Tuning a minibinder against a bacterial acyltransferase

The target is an acyltransferase from Pseudomonadota, or possibly one domain of it: MLAVLALFAWAGVAHAEWTADALLKALAERPAGQSRYTETKTSALLKEPLKSSGTLRFKKPAFLEKHVQTPFEEILTVDGERMTWEKPAAHKKHTMALRDFPVVWGFIESMRATLNGDAKTLQRFYKVRLDGDERQWSLVLLPSDIDMAQFIRVIRIGGSKTQLATVEIEEAGGDRTLMTLSEETK

The starting design is a 64-residue minibinder: MSKKISKKEKKFYKKKRKKERKLEKKIAKKEGEESLEELRDEVREFLMAGPLGISILFKFLEEE

Backbone model:
């Protein structure tokens, strides 16, 4: 008779905290997504911020696409270990292997590994911290080595549940990029 | 292999930093001049390469 009462006593203790691991596990269950974005870049070279907009798409297992639509068309596609850059109006298209450019690879994985919930790949390049809770969280990515840190000071990804809302990139040289995302609804 | 920055990356970012310094100097020199907007367009194109200058990297690789 006493064993039945013990089961009810433990039911309320199993509440999981919203951690970086919990977020990444939840993101790993999403097969694909697409968002519209606006992006603002601030630099000491300009008095006014530089603005752009377009779409960001991801699809498992390793596909990520940033399609800049304004002010002019540019497509950056990553699939597996290859990255392709295309500027259609100029009839330019080039491909490179990410493994040959580790700093660039680490930057690309800040988005691709996060969107895919790939904690192992993300931790290869960054120390990962989560601030906030399930409703409003900030994933903080700090370069894990000195070479990477010479280019990226910090990347902050903000969101709610499995929805990314913002991406902030602080470059070591002082340039700052803020991307604001809205997931496209069906 | 697990190099943290490649020789090609070092060469590219050294070249990118040199270009950046040249633009900084040109802006300071042309303050108040009529041709400053053309220089600002060049700067905007340079910065439109995105974080870490990824679009410019592809141009650098083409020249190599």
């Amino acid at each position: 008779m006493l064993a039945v009462l013990a089961l009810f006593a433990w039911a309320g203790v199993a509440h999981a905290e919203w951690t970086a691991d919990a977020l990444l596990k939840a993101l790993a269950e999403r097969p694909a997504g697409q968002s519209r974005y606006t992006e603002t870049k601030t630099s000491a070279l300009l008095k006014e911020p530089l603005k752009s907009s377009g779409t960001l798409r991801f699809k498992k297992p390793a596909f990520l696409e940033k399609h800049v639509q304004t002010p002019f068309e540019e497509i950056l596609t990553v699939d597996g270990e290859r990255m392709t850059w295309e500027k259609p109006a100029a009839h330019k298209k080039h491909t490179m292997a990410l493994r040959d450019f580790p700093v660039v690879w680490g930057f690309i994985e800040s988005m691709r590994a996060t969107l895919n919930g790939d904690a192992k790949t993300l931790q290869r390049f960054y120390k990962v911290r989560l601030d906030g809770d399930e409703r409003q969280w900030s994933l903080v990515l700090l370069p894990s080595d000195i070479d990477m840190a010479q280019f990226i000071r910090v990347i902050r990804i903000g969101g709610s549940k499995t929805q990314l809302a913002t991406v902030e990139i602080e470059e070591a040289g002082g340039d700052r990029t803020l991307m604001t995302l809205s997931e496209e609804t069906k | 292999m697990s190099k943290k920055i490649s020789k090609k990356e070092k060469k590219f970012y050294k070249k990118k930093r040199k270009k950046e310094r040249k633009l900084e100097k040109k802006i300071a020199k042309k303050e108040g001049e009529e041709s400053l907007e053309e220089l600002r367009d060049e700067v905007r194109e340079f910065l439109m390469a995105g974080p870490l200058g990824i679009s410019i990297l592809f141009k650098f690789l083409e020249e190599e």

All structures and binding effects here are computed predictions, so experiments could show something different.

Step 1 makes I5M, S6N and L47V. The binder's I5, in the N-terminal loop, rests on target V103, D147 and F151, while S6 hydrogen-bonds to the backbone of target D100. L47, in helix 2, lies against target K41, S43, L45 and L46. After these mutations the predicted affinity is higher, and the variant becomes the parent, the design on which further mutations are made. M5 keeps the old contacts and adds a backbone hydrogen bond to target D147, N6 preserves the bond to D100, and V47 settles against target K41, L46 and L50. The added bond may steady the loop, though no single mutation can take the credit.

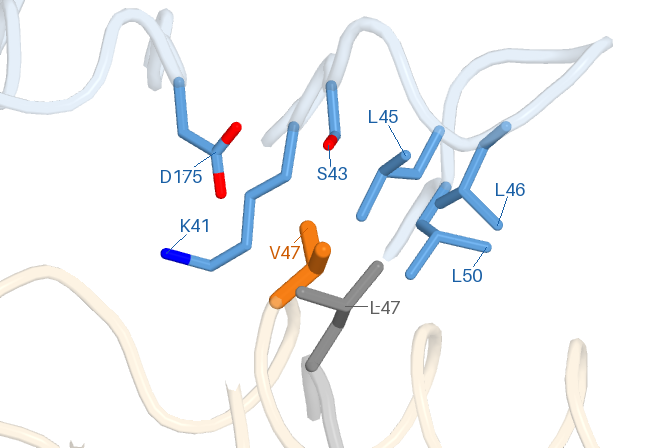
L47V beside target K41, S43, L45, L46 and L50, with the old side chain in gray, the new one in orange and target residues in blue. Only one of the repeated predictions is pictured each time, with dashes for its possible hydrogen bonds; some don't hold up in repeat predictions, and the text doesn't count them.

Step 2 tries Y13N, L52F and F58N. Y13 in helix 1 touches target F151, and L52, in the loop before helix 3, sits among target V103, V104, F107 and F151. F58 in helix 3 covers target M83, W85 and H94 through M96. The variant's modelled affinity probably sinks far below the parent's. It cannot be placed reliably on the target, so there are no new contacts to inspect. Trading aromatic rings for small polar asparagines plausibly removes hydrophobic packing, and F52 may crowd its site.

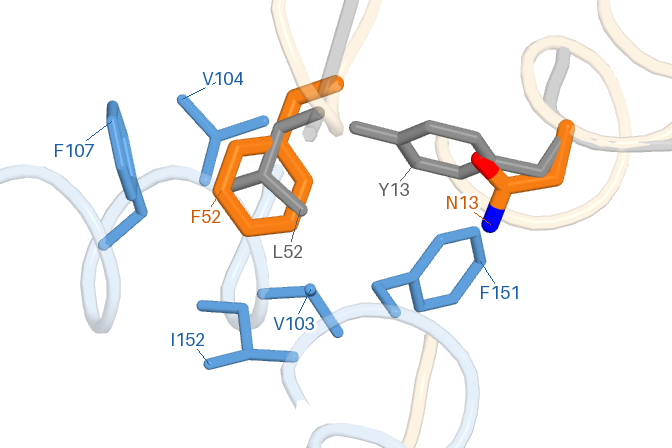
L52F and Y13N with target V103, V104, F107 and F151.

Step 3 combines M5K, E9L and Y13R. The binder's M5 and Y13 both touch target F151. E9, in helix 1, lies along target F101 to V103 and hydrogen-bonds to the backbone of V103 and V104. Affinity is estimated to be much lower than the parent's, and no dependable binding mode emerges. A leucine side chain cannot make glutamate's hydrogen bonds, and the new positive charges may be poor substitutes for the packing around F151.

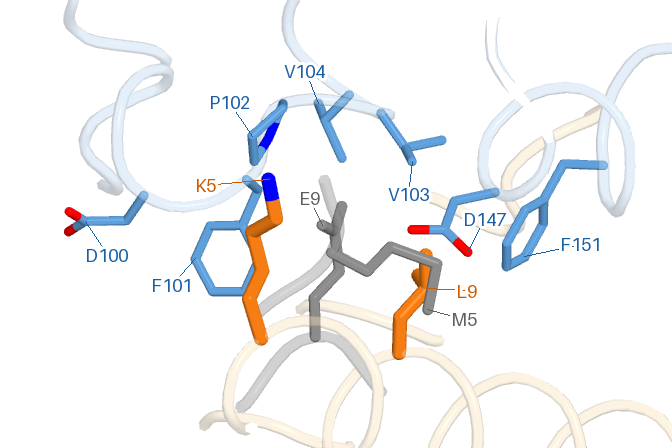
E9L and M5K near target F101 through V104, D147 and F151.

Step 4 makes E9L, L61S and E62L. Binder E9 bonds to the target backbone, while in helix 3 L61 leans on target M96 and F101, and E62 touches target H94 and forms a salt bridge with K92. After these mutations the computed affinity is far lower, and the binder's position is again uncertain. Losing E9's bonds and L61's hydrophobic bulk could loosen helices 1 and 3 together.

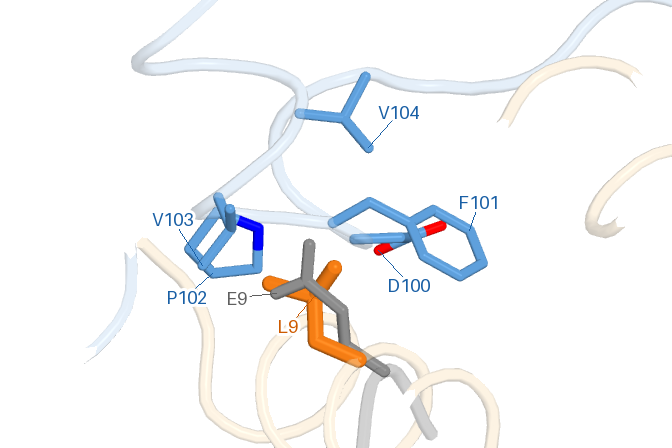
E9L, laid onto the parent's pose, beside target D100 through V104.

Step 5 tries M48Q and S55P. M48, late in helix 2, touches target L50, and S55, early in helix 3, touches target W85. The variant's predicted affinity probably rises above the parent's, and both mutations are carried forward. Q48 only grazes target K41 and L50, P55 stays against W85, and the binder's distant K3 gains contact with target P102 and W105. Proline is often comfortable in a helix's first turn and fits well against aromatic rings, which may help here, although its effect is not separated from that of Q48.

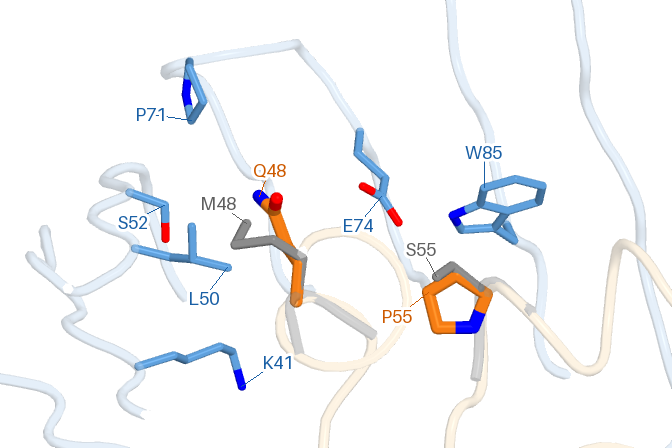
M48Q and S55P with target K41, L50, E74 and W85.

Step 6 introduces R40G, P51H and E62T. R40 in helix 2 lies against the like-charged target K47, loop residue P51 touches target E171, and E62 touches target H94. Affinity is estimated to be lower than that of the parent, which stays. H51 hydrogen-bonds to target E171 and reaches F151, T62 still meets H94, and G40 has no lasting contact. The new bonds do not explain the drop. Adding glycine to a helix and removing proline from a loop may make the binder too flexible.

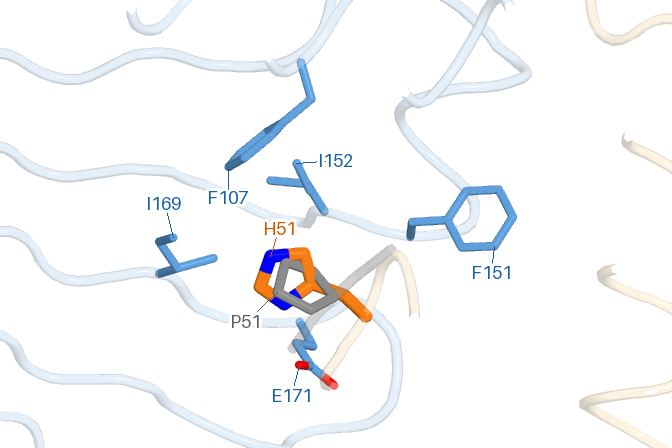
P51H among target F107, F151, I152, I169 and E171.

Step 7 makes V43T, K59L and E62D. V43 in helix 2 nestles against target L45 and L46, while K59 and E62 in helix 3 touch target W85 and H94, respectively. With these changes the expected affinity is lower. All three positions keep their partners and L59 also reaches target K92, but the binder's M5 loses target F151, and N6 and E9 lose target P102. Threonine's hydroxyl may be unwelcome between leucines, and aspartate supports a helix less well than glutamate does.

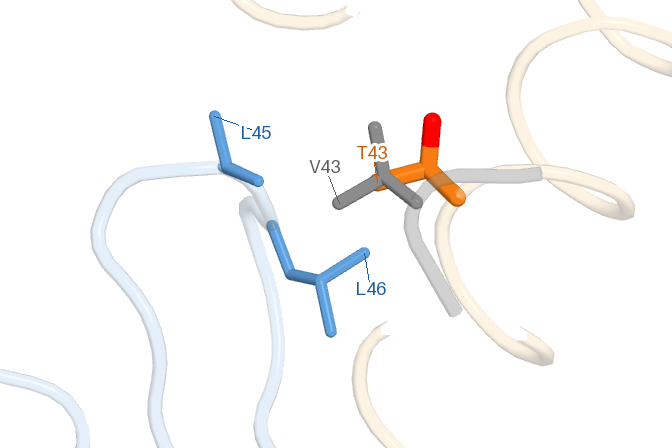
V43T against target L45 and L46.

Step 8 combines Y13I, E24W and L52Q. In helix 1, Y13 touches target F151 and E24 touches target L45, while L52 sits against target V104, F107 and F151. The variant's computed affinity probably falls far below the parent's. I13 and W24 keep their partners, and Q52 stays beside V104 and F107 but loses F151. A polar amide in this oily patch is a likely cost, since it gives up water without finding good hydrogen-bond partners. The loss of the Y13 ring may matter too.

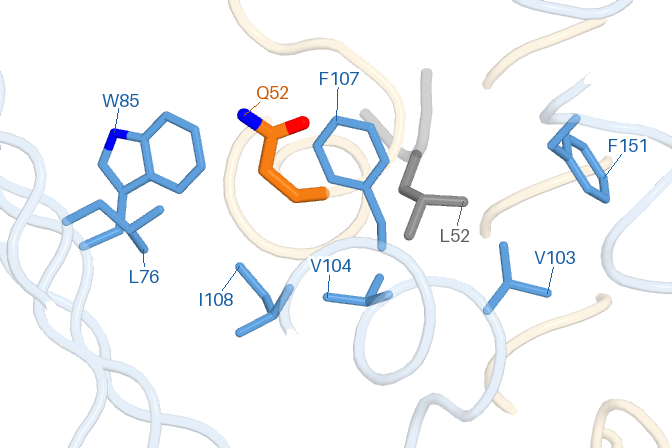
L52Q with target V103, V104, F107 and F151.

Step 9 tries Y13R, E24D and L57F. Binder Y13 and E24 meet target F151 and L45 as before, and L57 in helix 3 rests on target M96 and F101. Affinity is estimated to be much lower than the parent's. R13 keeps F151 and hydrogen-bonds to target Q150, D24 keeps L45, and F57 extends to target V104. Meanwhile, the binder's N-terminal loop loses contacts with target P102 and W105. The local contacts do not account for so large a loss, though the changed side chains may shift how the binder sits.

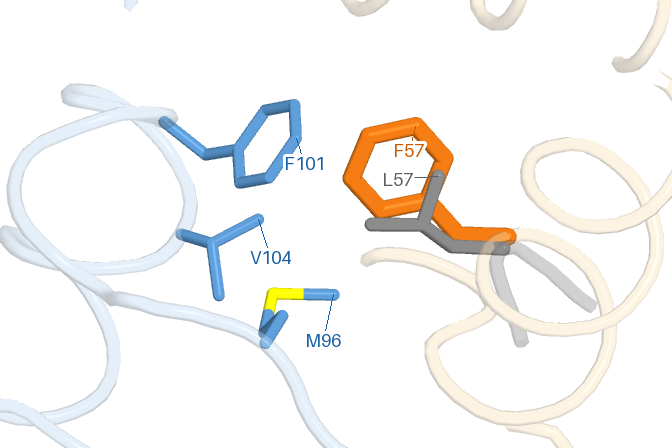
L57F beside target M96, F101 and V104.

Step 10 makes K4R, N6L and E62Y. Binder K4 only brushes target P102 and D147, N6 bonds to the backbone of target D100 and touches P102, and E62 meets target H94. After these mutations the predicted affinity is about the same, so the parent is kept. Y62 adds a hydrogen bond to the backbone of target T95, L6 gives up the bond to D100, and R4 finds no stable partner. Gains at the binder's C-terminal end may offset losses at its N-terminal end.

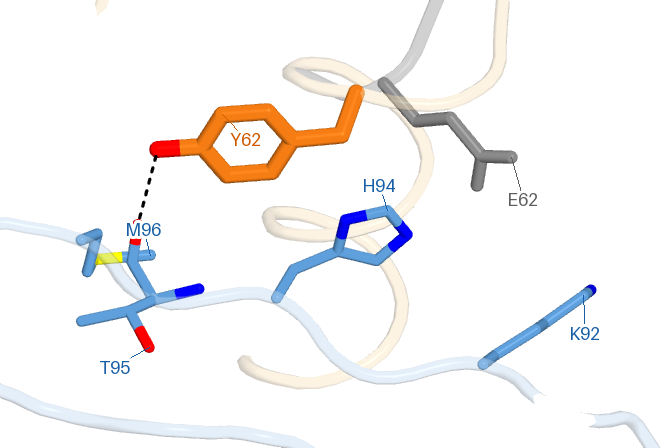
E62Y near target K92, H94, T95 and M96.

Step 11 pairs Y13D with V47L. Y13 lies on target F151, and V47 touches target S43, L46 and L50. The variant's modelled affinity probably drops far below the parent's, and it has no trustworthy placement on the target. The starting design formed an interface with leucine at 47, so suspicion falls mainly on D13, a short, charged replacement for an aromatic ring. The pair does not prove this.

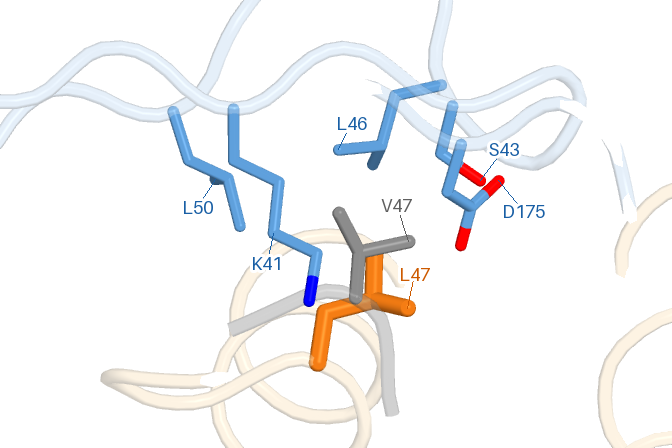
V47L with target K41, S43, L46 and L50.

Step 12 tries L57F and L61E, a turn apart on helix 3, where both leucines touch target M96 and F101. Affinity is estimated to be far lower than the parent's. F57 keeps those partners, but E61 makes no consistent contact, and binder F58 loses target M83. A charged glutamate probably cannot cover this hydrophobic surface as leucine does, and the bulkier F57 may add strain.

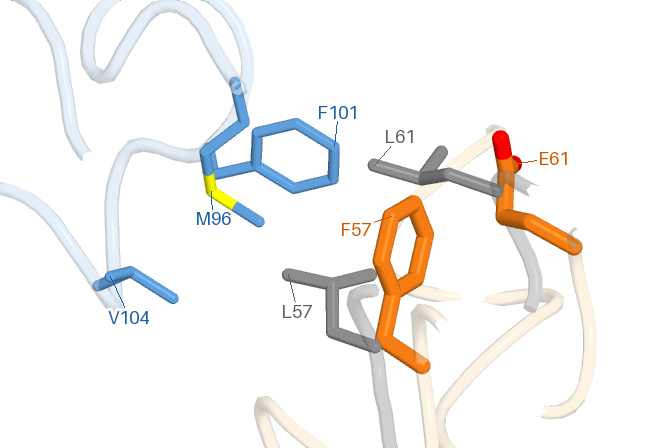
L57F and L61E beside target M96, F101 and V104.

Step 13 makes E20R, L36E and R44Q. E20 in helix 1 and L36 in helix 2 have no stable target contacts, while R44 in helix 2 lies on target L46 and L50. After these mutations the predicted affinity is higher, and this variant becomes the parent. R20 forms a salt bridge with target D175, hydrogen-bonds to S43 and touches L45. E36 forms a salt bridge with target K47, Q44 keeps L50, and binder R40 no longer sits close to K47. Better charge matching is the likely reason, although the individual shares are unknown.

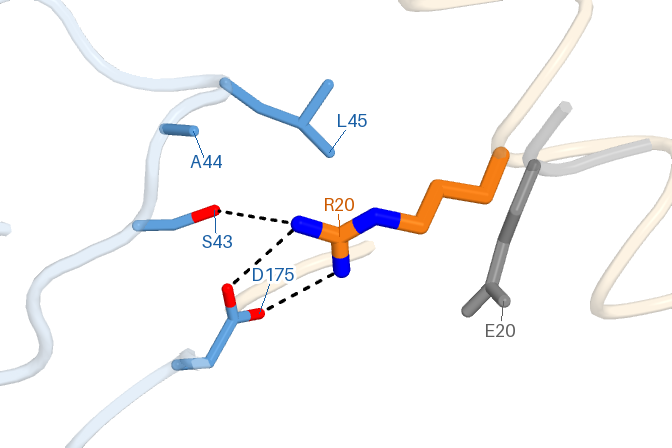
E20R with target S43, A44, L45 and D175.

Step 14 combines E9L, K59A and L61E. Binder E9 lies along target F101 to V103 and bonds to the V103 backbone, K59 touches target W85, and L61 touches target M96 and F101. The variant's expected affinity probably sinks far below the parent's. L9 retains only F101, A59 loses steady contact, and E61 just skims F101. Each position gives something up, suggesting that both the backbone bond and the helix 3 packing may contribute.

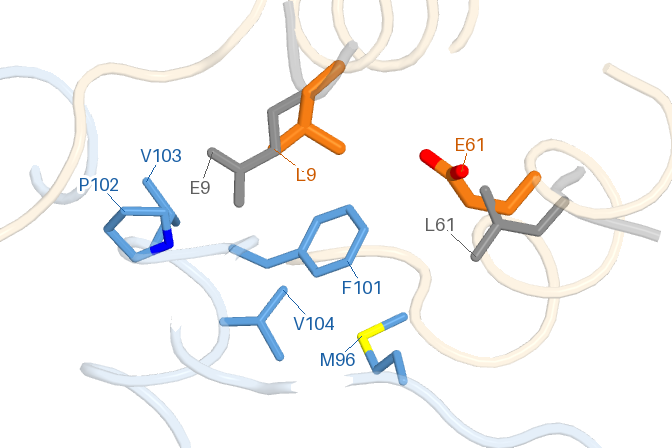
E9L and L61E near target M96 and F101 through V104.

Step 15 tries P55K and L57F. In helix 3, P55 rests on target W85, and L57 on target M96 and F101. Affinity is estimated to be lower than the parent's. K55 keeps W85 and gains a salt bridge with target E74, F57 trades M96 for V104, and binder I54 loses target L76. The salt bridge apparently does not make up for the missing proline, the altered packing, or both.

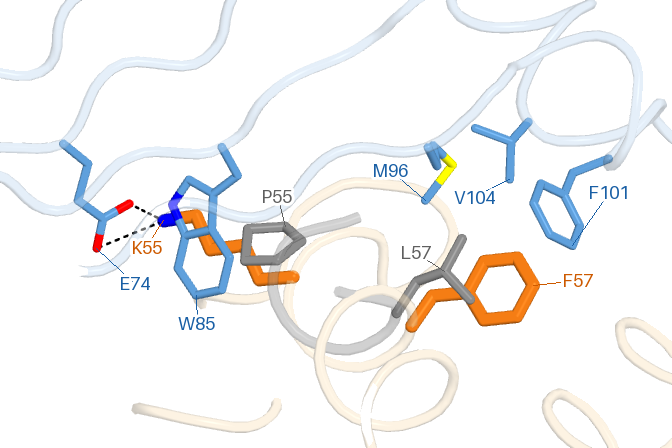
L57F and P55K with target E74, W85, M96, F101 and V104.

The best design is the one from step 13, which carries I5M, S6N, E20R, L36E, R44Q, L47V, M48Q and S55P. Its predicted binding is far better than that of the starting design, and its interface is modelled with confidence.

Its sequence is: MSKKMNKKEKKFYKKKRKKRRKLEKKIAKKEGEESEEELRDEVQEFVQAGPLGIPILFKFLEEE

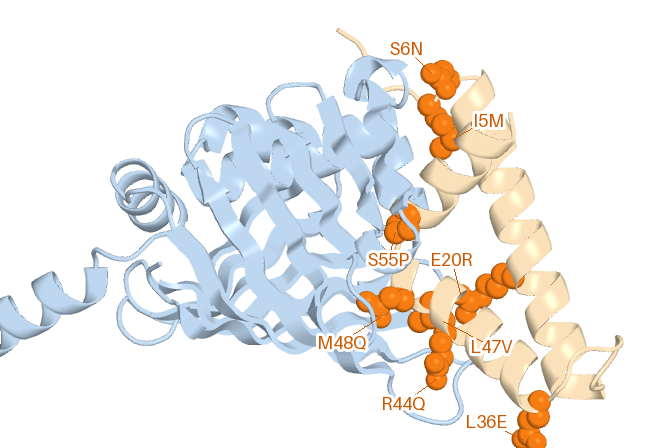
The whole final complex, with the target in pale blue, the binder in pale orange and the side chains that differ from the start as orange spheres.

The predictions favor a binder that covers three largely hydrophobic areas of this target. Binder M5, Y13 and L52 gather around target F151 and the nearby V103, V104 and F107. V43, F46 and V47 cover the stretch around target L45 and L46. In helix 3, I54, P55, L57, F58 and L61 spread across target M83, W85, M96 and F101. The favored side chains are aromatic at 13 and 58, leucine at 52, 57 and 61, valine at 43 and 47, and proline at 51 and 55.

Around these areas, the predictions favor polar residues with specific partners: binder N6 and E9 for the target backbone at D100 and V103, a positive charge at 20 for target D175, and a negative charge at 36 for target K47.

They disfavor leucine at 9, polar residues at 52 or 61, phenylalanine at 57 and every replacement tried for Y13, although each was tested only alongside other mutations. An extra hydrogen bond or salt bridge is no guarantee of a predicted gain. It looks most promising at a position that is otherwise idle, where the existing packing can stay intact.